Side-chain mutations in a minibinder against a putative pterin-4-alpha-carbinolamine dehydratase

The target is a putative pterin-4-alpha-carbinolamine dehydratase from Gammaproteobacteria. Its site combines an exposed strand edge, neighbouring loops and a helical surface that runs from hydrophobic to acidic.

Target sequence: MAKADPNATKLTNAELEALGSTLFDWAVDASGETPRLVRKFLFANFADALAFTNRVGDAAEAANHHPLISLTWGEAVVEWWSHSAGGVTRNDIQMARTTDTLYSST

Starting minibinder, 71 residues: MKYKIRKGKGSKQFTRLRQIGKDKPFVFLIDLDNMSEKDIKLAEEWALKTGKKYAKKWDYVEVEFIRRKEQ

Predicted starting complex, target first:
Amino acid sequence: MAKADPNATKLTNAELEALGSTLFDWAVDASGETPRLVRKFLFANFADALAFTNRVGDAAEAANHHPLISLTWGEAVVEWWSHSAGGVTRNDIQMARTTDTLYSST
Amino acid sequence: MKYKIRKGKGSKQFTRLRQIGKDKPFVFLIDLDNMSEKDIKLAEEWALKTGKKYAKKWDYVEVEFIRRKEQ
């Protein structure tokens, strides 16, 4: 089914480095079960973190690709990866870019 | 079911959602450790509203409340 979709294939380390030059606020976290893109976002209060989370949720639904979002007062941590690919794909890179855009327009 | 609201230790619930057949469930983890009662109430109201908002669009959504500190 997905073997012909290059955007859903796990990126090599070289590809991550090349694409990561445009995502300098994101880190690759390889410590867990699956490598993933991680970024922390800061807000003045919890309500603003929730509003941002709603915008990311809408984008995830539109793309049919969903992140893990961890929230606390003044902070949201967003993690993107593709479980079926076993790591970070071009789709995840694109979602990270979208997430950054949503934050900057908050 | 399109969404759930739970309290727990976070990572175990995320793993369990994957085992029930969703490749990548949409999971929100809300850490209560640094939140006032007012913010906790806001988070609970948000969780209900979010489930309602997305019930018609989403296959599976979960909001999980967690405490990382010993309580």

Initially, the binder's third strand pairs with the backbone of target Ile69 and Leu71, while its first helix extends from target Phe46 to Glu61. All structures here are modelled, and every outcome is a prediction drawn from them rather than a measurement. Each trial mutates the best binder so far, called the template, and is compared with it.

1. With p.Asp23Glu, predicted affinity is essentially unchanged. The original loop aspartate has no lasting contact with the target, and the longer glutamate only grazes target His83, apparently too lightly to matter. The mutation is not kept.

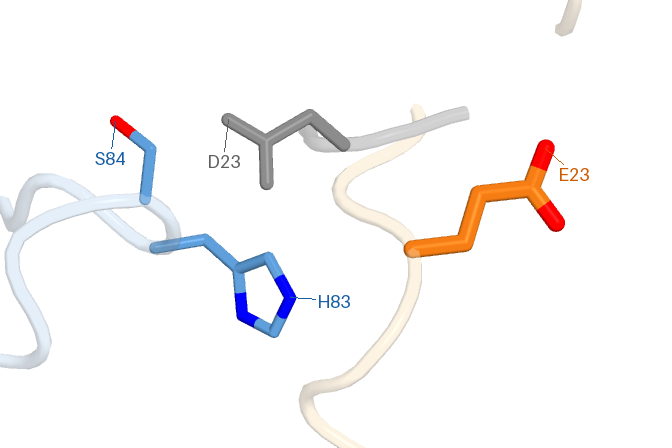
Close-up of p.Asp23Glu, with the old side chain in gray, the new in orange, and target His83 and Ser84 in blue. These views use one predicted model apiece and draw its polar contacts as dashes; the description keeps to bonds found in a majority of the models.

2. The mutation p.Asp39Gly lowers predicted affinity and is discarded. In the binder's helix, Asp39 rests against target Phe46 and hydrogen-bonds to target Trp73; with glycine, the binder cannot be placed reliably. Removing the side chain probably sacrifices these interactions and may also loosen the helix.

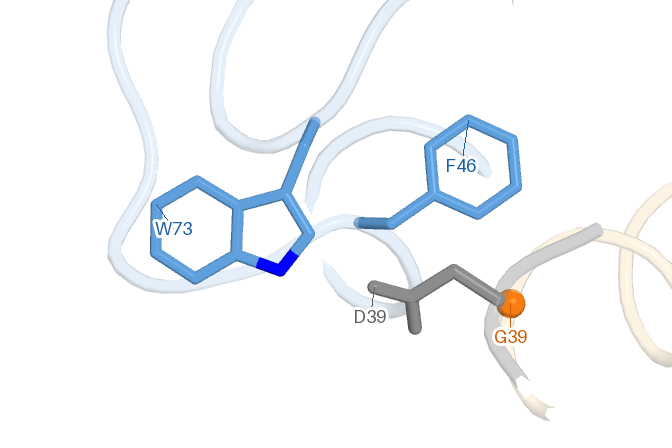
The p.Asp39Gly site with target Phe46 and Trp73.

3. Predicted binding is about the same after p.Ala55Gly. Neither residue at this helical position engages the target consistently, although binder Lys57 loses its contact with target Glu61. Glycine seems tolerable here, and the template stands.

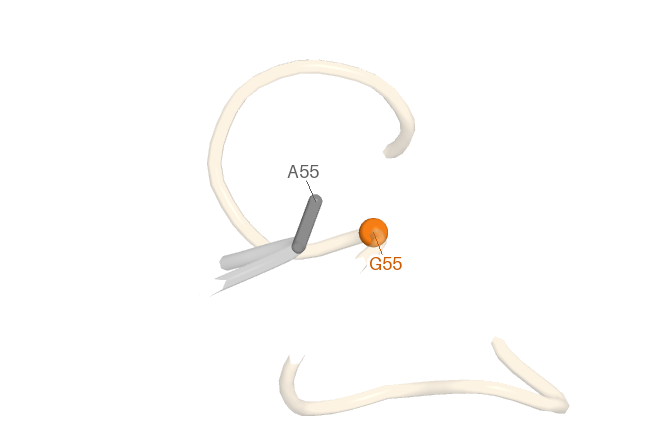
Close-up of p.Ala55Gly, with no target residue near enough to draw.

4. For p.Trp58Tyr, predicted affinity holds level. Like tryptophan, this loop tyrosine lies against target Glu61 and His66 and hydrogen-bonds to Glu61; it also hydrogen-bonds to His66. Binder Lys57 trades packing for a salt bridge with Glu61, while binder Tyr54 loses its hydrogen bonding to target Asp58. Gains and losses may cancel, and the template retains tryptophan.

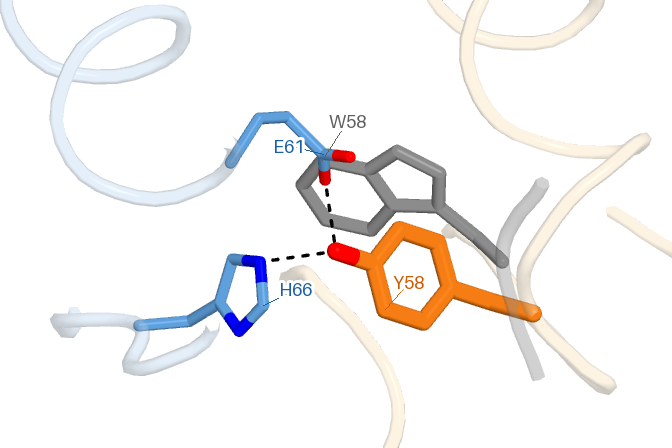
View of p.Trp58Tyr with target Glu61 and His66, the old binder superimposed on the new pose.

5. The p.Ala43Leu variant is expected to be a weaker binder and is dropped. The helical alanine sits against target Phe46, whereas leucine leaves the binding arrangement uncertain. A plausible inference is that this space accommodates a methyl group but not a bulkier, branched side chain.

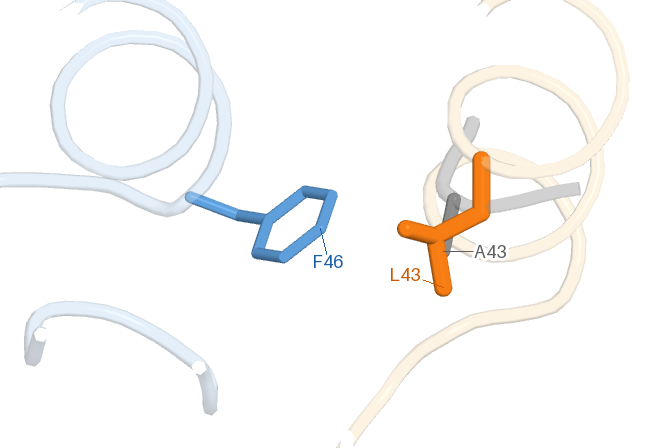
The p.Ala43Leu site beside target Phe46.

6. Introducing p.Asp31Asn makes little difference to predicted affinity. This strand position keeps its backbone pairing with target Leu71, while a backbone hydrogen bond to target Thr72 gives way to packing. The negative charge appears dispensable, but the template stays as it is.

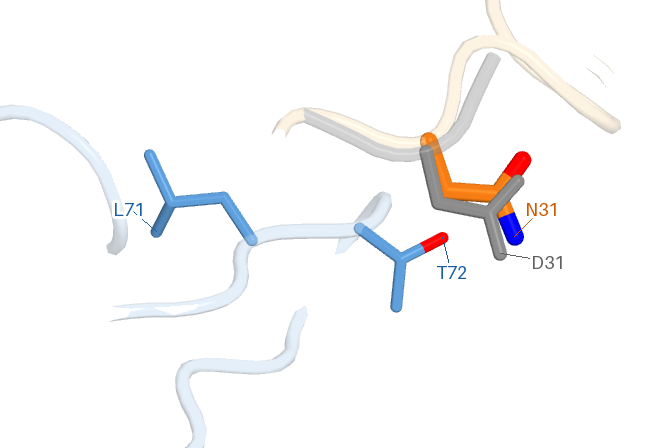
Target Leu71 and Thr72 alongside p.Asp31Asn.

7. By the model, p.Leu29Trp is about as likely to bind as the template, and it is not adopted. Both strand residues contact target Leu68 and Ser70 and pair with target Ile69 and Leu71 through the backbone. The larger ring seems to fit without finding another partner.

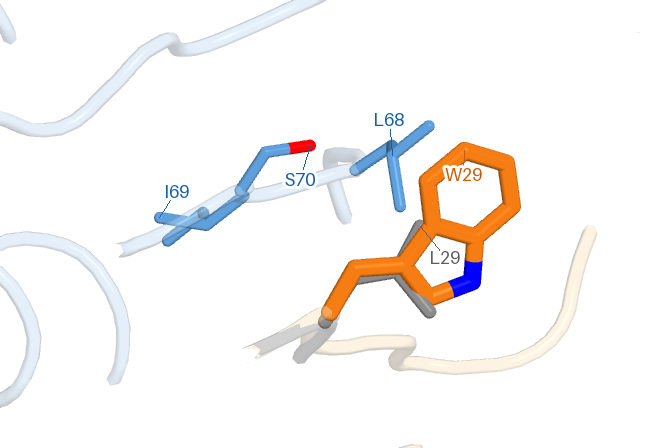
Close-up of p.Leu29Trp with target Leu68, Ile69 and Ser70.

8. After p.Lys24Ile, predicted binding is comparable. The loop lysine lies along target His65 and His66, whereas isoleucine only brushes His66. Binder Lys57 gains a salt bridge to target Glu61, and binder Tyr54 loses its hydrogen bond to the target Asp58 backbone. These shifts may offset one another, and lysine remains.

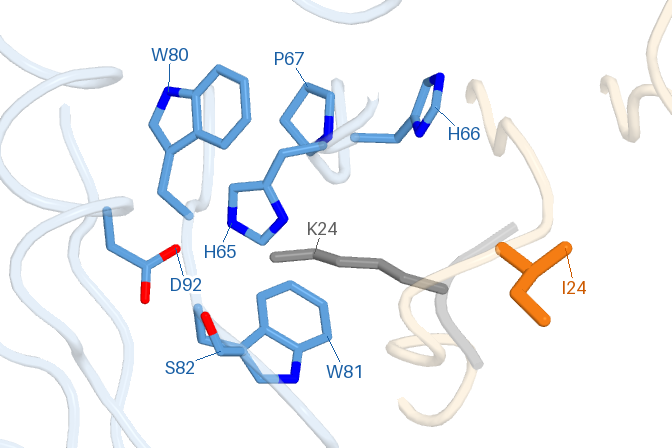
The p.Lys24Ile site with target residues including His65, His66 and Trp81.

9. With p.Asp23Asn, predicted affinity hardly moves. The neutral amide, like the acid, finds no regular partner on the target from this loop. A salt bridge appears between binder Lys57 and target Glu61 without evident benefit, so the template is retained.

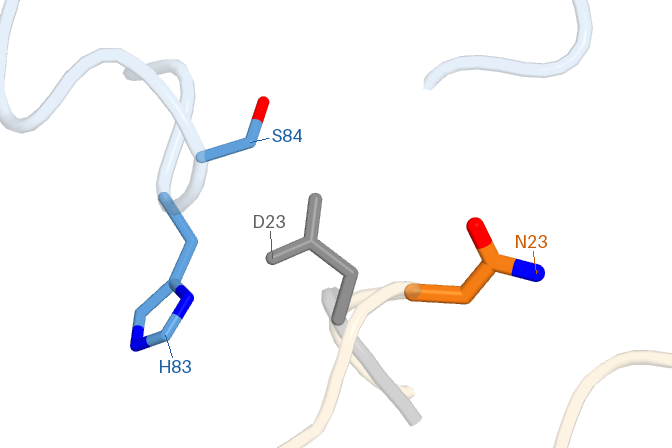
Target His83 and Ser84 near p.Asp23Asn.

10. Predicted binding is weaker with p.Met35Gln, which is rejected. Methionine reaches from a binder loop to target Phe46, but the glutamine variant yields no dependable model of the complex. A polar amide is probably a poorer partner for this aromatic ring than a hydrophobic thioether.

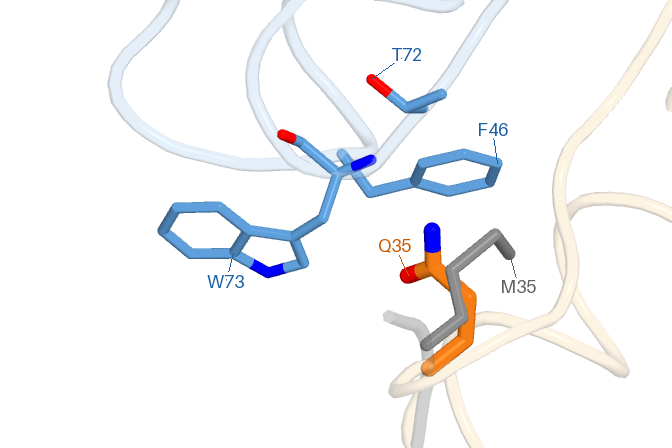
View of p.Met35Gln with target Phe46, Thr72 and Trp73.

11. The mutation p.Phe28Asn leaves predicted affinity similar. The strand phenylalanine touches target Thr53 and Ile69; asparagine instead meets target Leu68 and pairs with Ile69 through the backbone. Binder Asp31 gains packing against target Thr72, binder Lys57 exchanges packing for a salt bridge with target Glu61, and binder Tyr54 stops hydrogen-bonding to target Asp58. This rearrangement may compensate for the missing ring, but it is not carried forward.

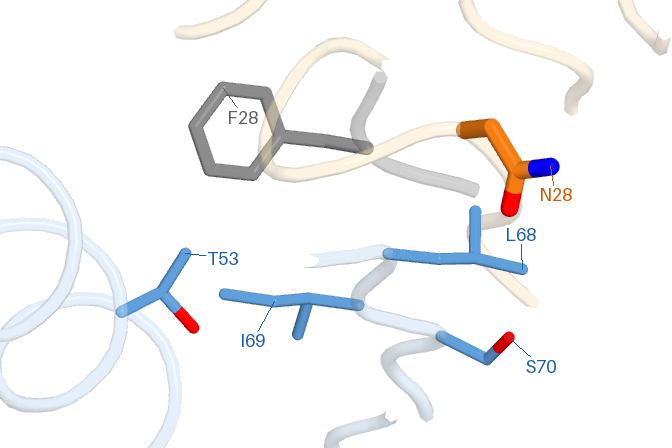
The p.Phe28Asn site with target Thr53, Leu68, Ile69 and Ser70.

12. The p.Leu42Met variant is expected to bind about equally well. Either helical side chain covers target Ala47 and Leu50, suggesting that both supply adequate hydrophobic surface. Binder Ile30 loses contact with target Phe46, while binder Lys57 gains a hydrogen bond to the target Glu61 backbone. The template keeps leucine.

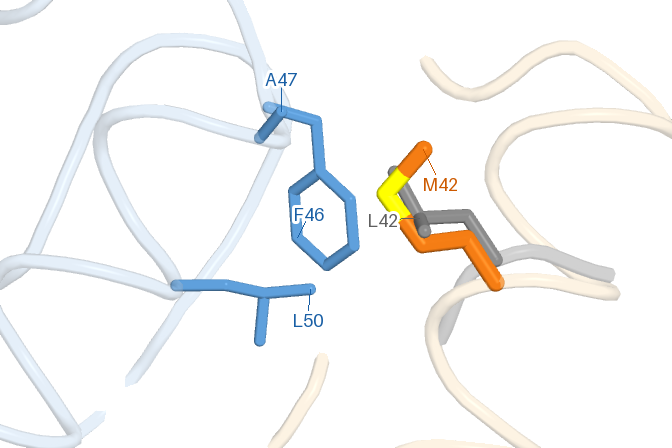
Close-up of p.Leu42Met with target Phe46, Ala47 and Leu50.

13. Predicted affinity is effectively unaltered by p.Asp23Thr, which is set aside. Neither residue holds a contact with the target, and binder Lys57 ceases to rest against target Glu61. Together with the glutamate and asparagine variants, this suggests a permissive loop position.

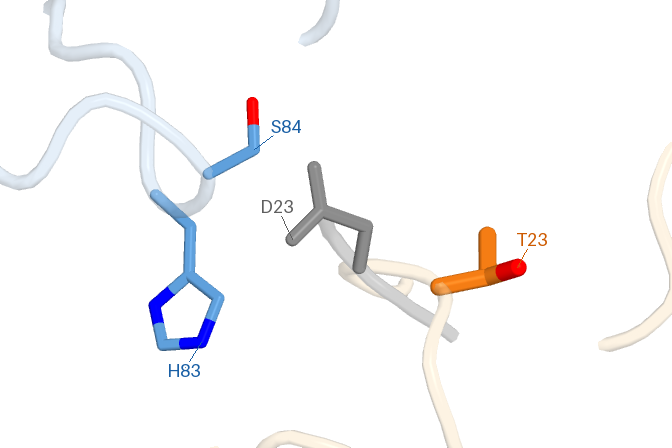
The p.Asp23Thr site with target His83 and Ser84.

14. For p.Leu29Met, predicted binding stays much the same, as does the template. Methionine preserves the strand pairing and the contact with target Ser70 but loses target Leu68. Binder Lys57 gains a salt bridge with target Glu61, and binder Tyr54 loses a hydrogen bond to target Asp58. As with tryptophan, the backbone seems more important here than the side chain.

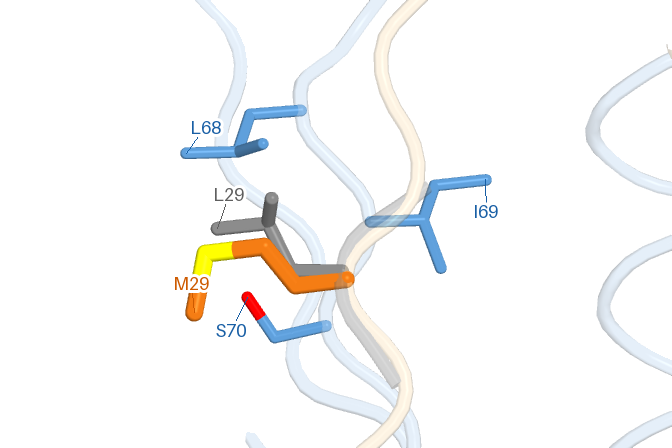
Target Leu68, Ile69 and Ser70 beside p.Leu29Met.

15. With p.Thr15Ile, predicted affinity increases greatly, and the variant becomes the template. Neither residue at this second-strand position maintains contact with the target. Binder Lys24 now meets target His83, while binder Leu29 loses target Ser70 and binder Tyr54 loses its hydrogen bonding to target Asp58. These changes do not readily explain the gain. Isoleucine retains the branching that suits strands while removing a hydroxyl, so it may stabilize the binder's own fold.

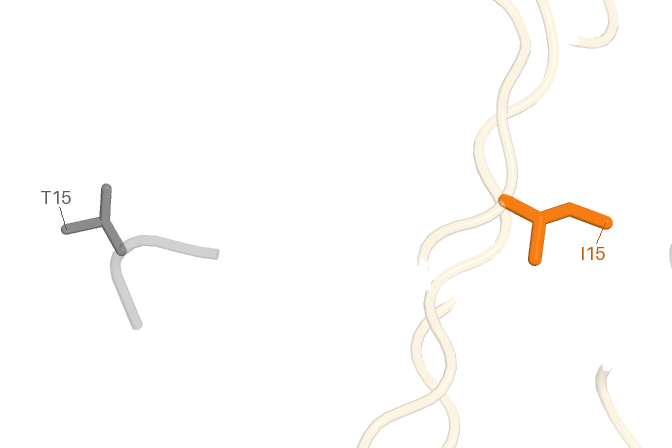
View of p.Thr15Ile, the old binder superimposed on the new pose, with no target residue close enough to draw.

16. Adding p.Ser11Lys has no appreciable effect on predicted affinity. Neither serine nor lysine engages the target steadily from this loop, so the added charge presumably has no partner there. The template keeps Ser11 alongside Ile15.

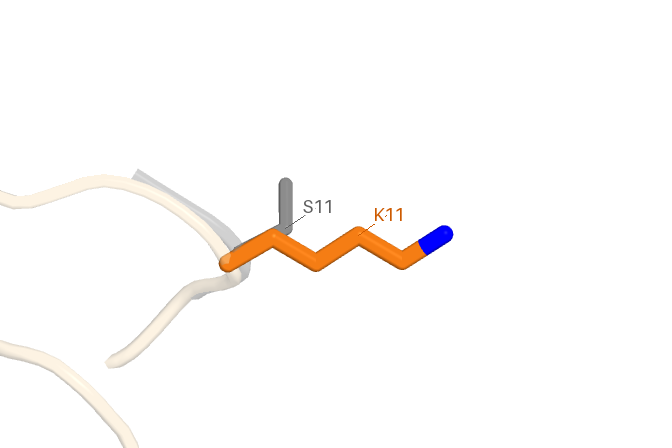
The p.Ser11Lys site, with no target residue within drawing range.

17. Predicted binding is much stronger with p.Gln19Leu, which joins p.Thr15Ile in the template. This second-strand position has no persistent target contact before or after. Binder Trp58 picks up packing against target His66, a contact also seen in the starting design, and binder Trp46 loses packing against target Asn54. The contacts leave the large gain unexplained; better hydrophobic packing within the binder is one possibility.

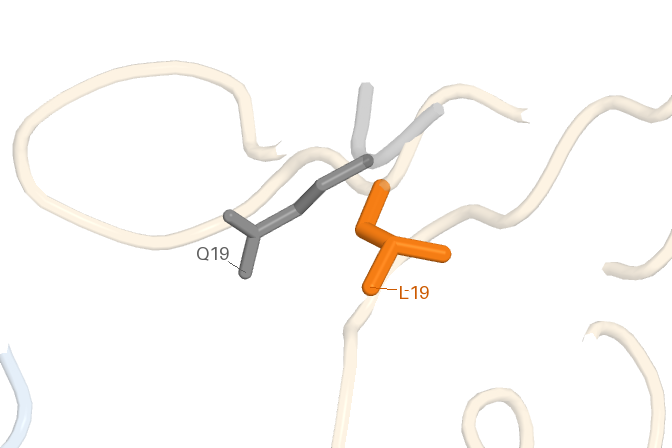
Close-up of p.Gln19Leu, with no target residue near enough to show.

18. With p.Val27Met, predicted affinity decreases, so valine stays. Both residues contact target Leu68 and pair with the target Ile69 backbone, but neighbouring binder Phe26 loses contact with target Gly57 and Ala60. Branched valine may brace the strand and position that ring better than flexible methionine.

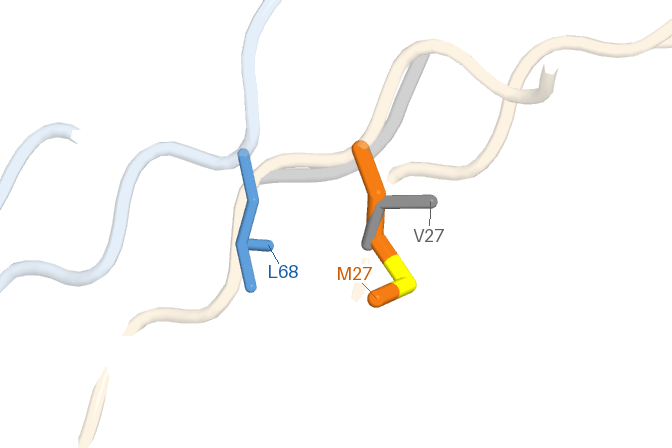
The p.Val27Met site beside target Leu68.

The best design overall is p.Thr15Ile/p.Gln19Leu, with far higher predicted affinity than the starting binder and a confidently modelled interface.

Final sequence: MKYKIRKGKGSKQFIRLRLIGKDKPFVFLIDLDNMSEKDIKLAEEWALKTGKKYAKKWDYVEVEFIRRKEQ

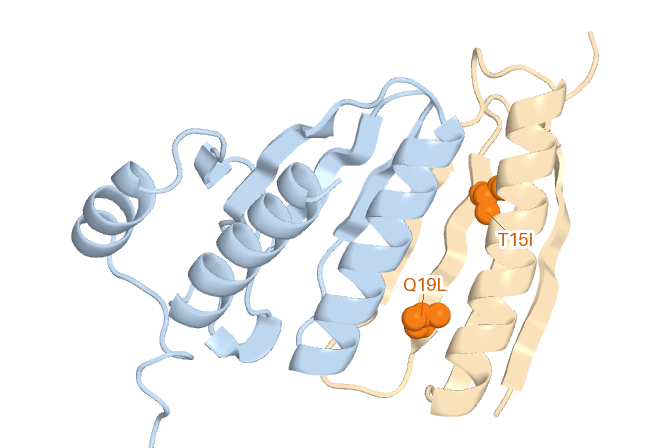
The final complex, with the target in pale blue, the binder in pale orange and the p.Thr15Ile/p.Gln19Leu side chains as orange spheres.

The predictions favor a binder whose strand pairs with target Ile69 and Leu71 through binder positions 27, 29 and 31. Valine is preferred to methionine at 27, whereas 29 accepts leucine, methionine or tryptophan, and 31 accepts aspartate or asparagine. Around target Phe46, they favor hydrophobic Met35, hydrogen-bonding Asp39 and small Ala43 in the binder; glutamine, glycine and leucine, respectively, are the replacements to avoid. Binder position 42 takes either leucine or methionine, and 58 takes tryptophan or tyrosine, both aromatics able to hydrogen-bond to target Glu61.

Binder Phe26, Ile30 and Trp46 supply further packing, and binder Lys53 forms a salt bridge with target Asp58, although alternatives at these positions are untested. Beyond the contact surface, the predictions strongly favor hydrophobic isoleucine at binder position 15 and leucine at 19 over the original polar residues, possibly because they support the fold that presents this interface.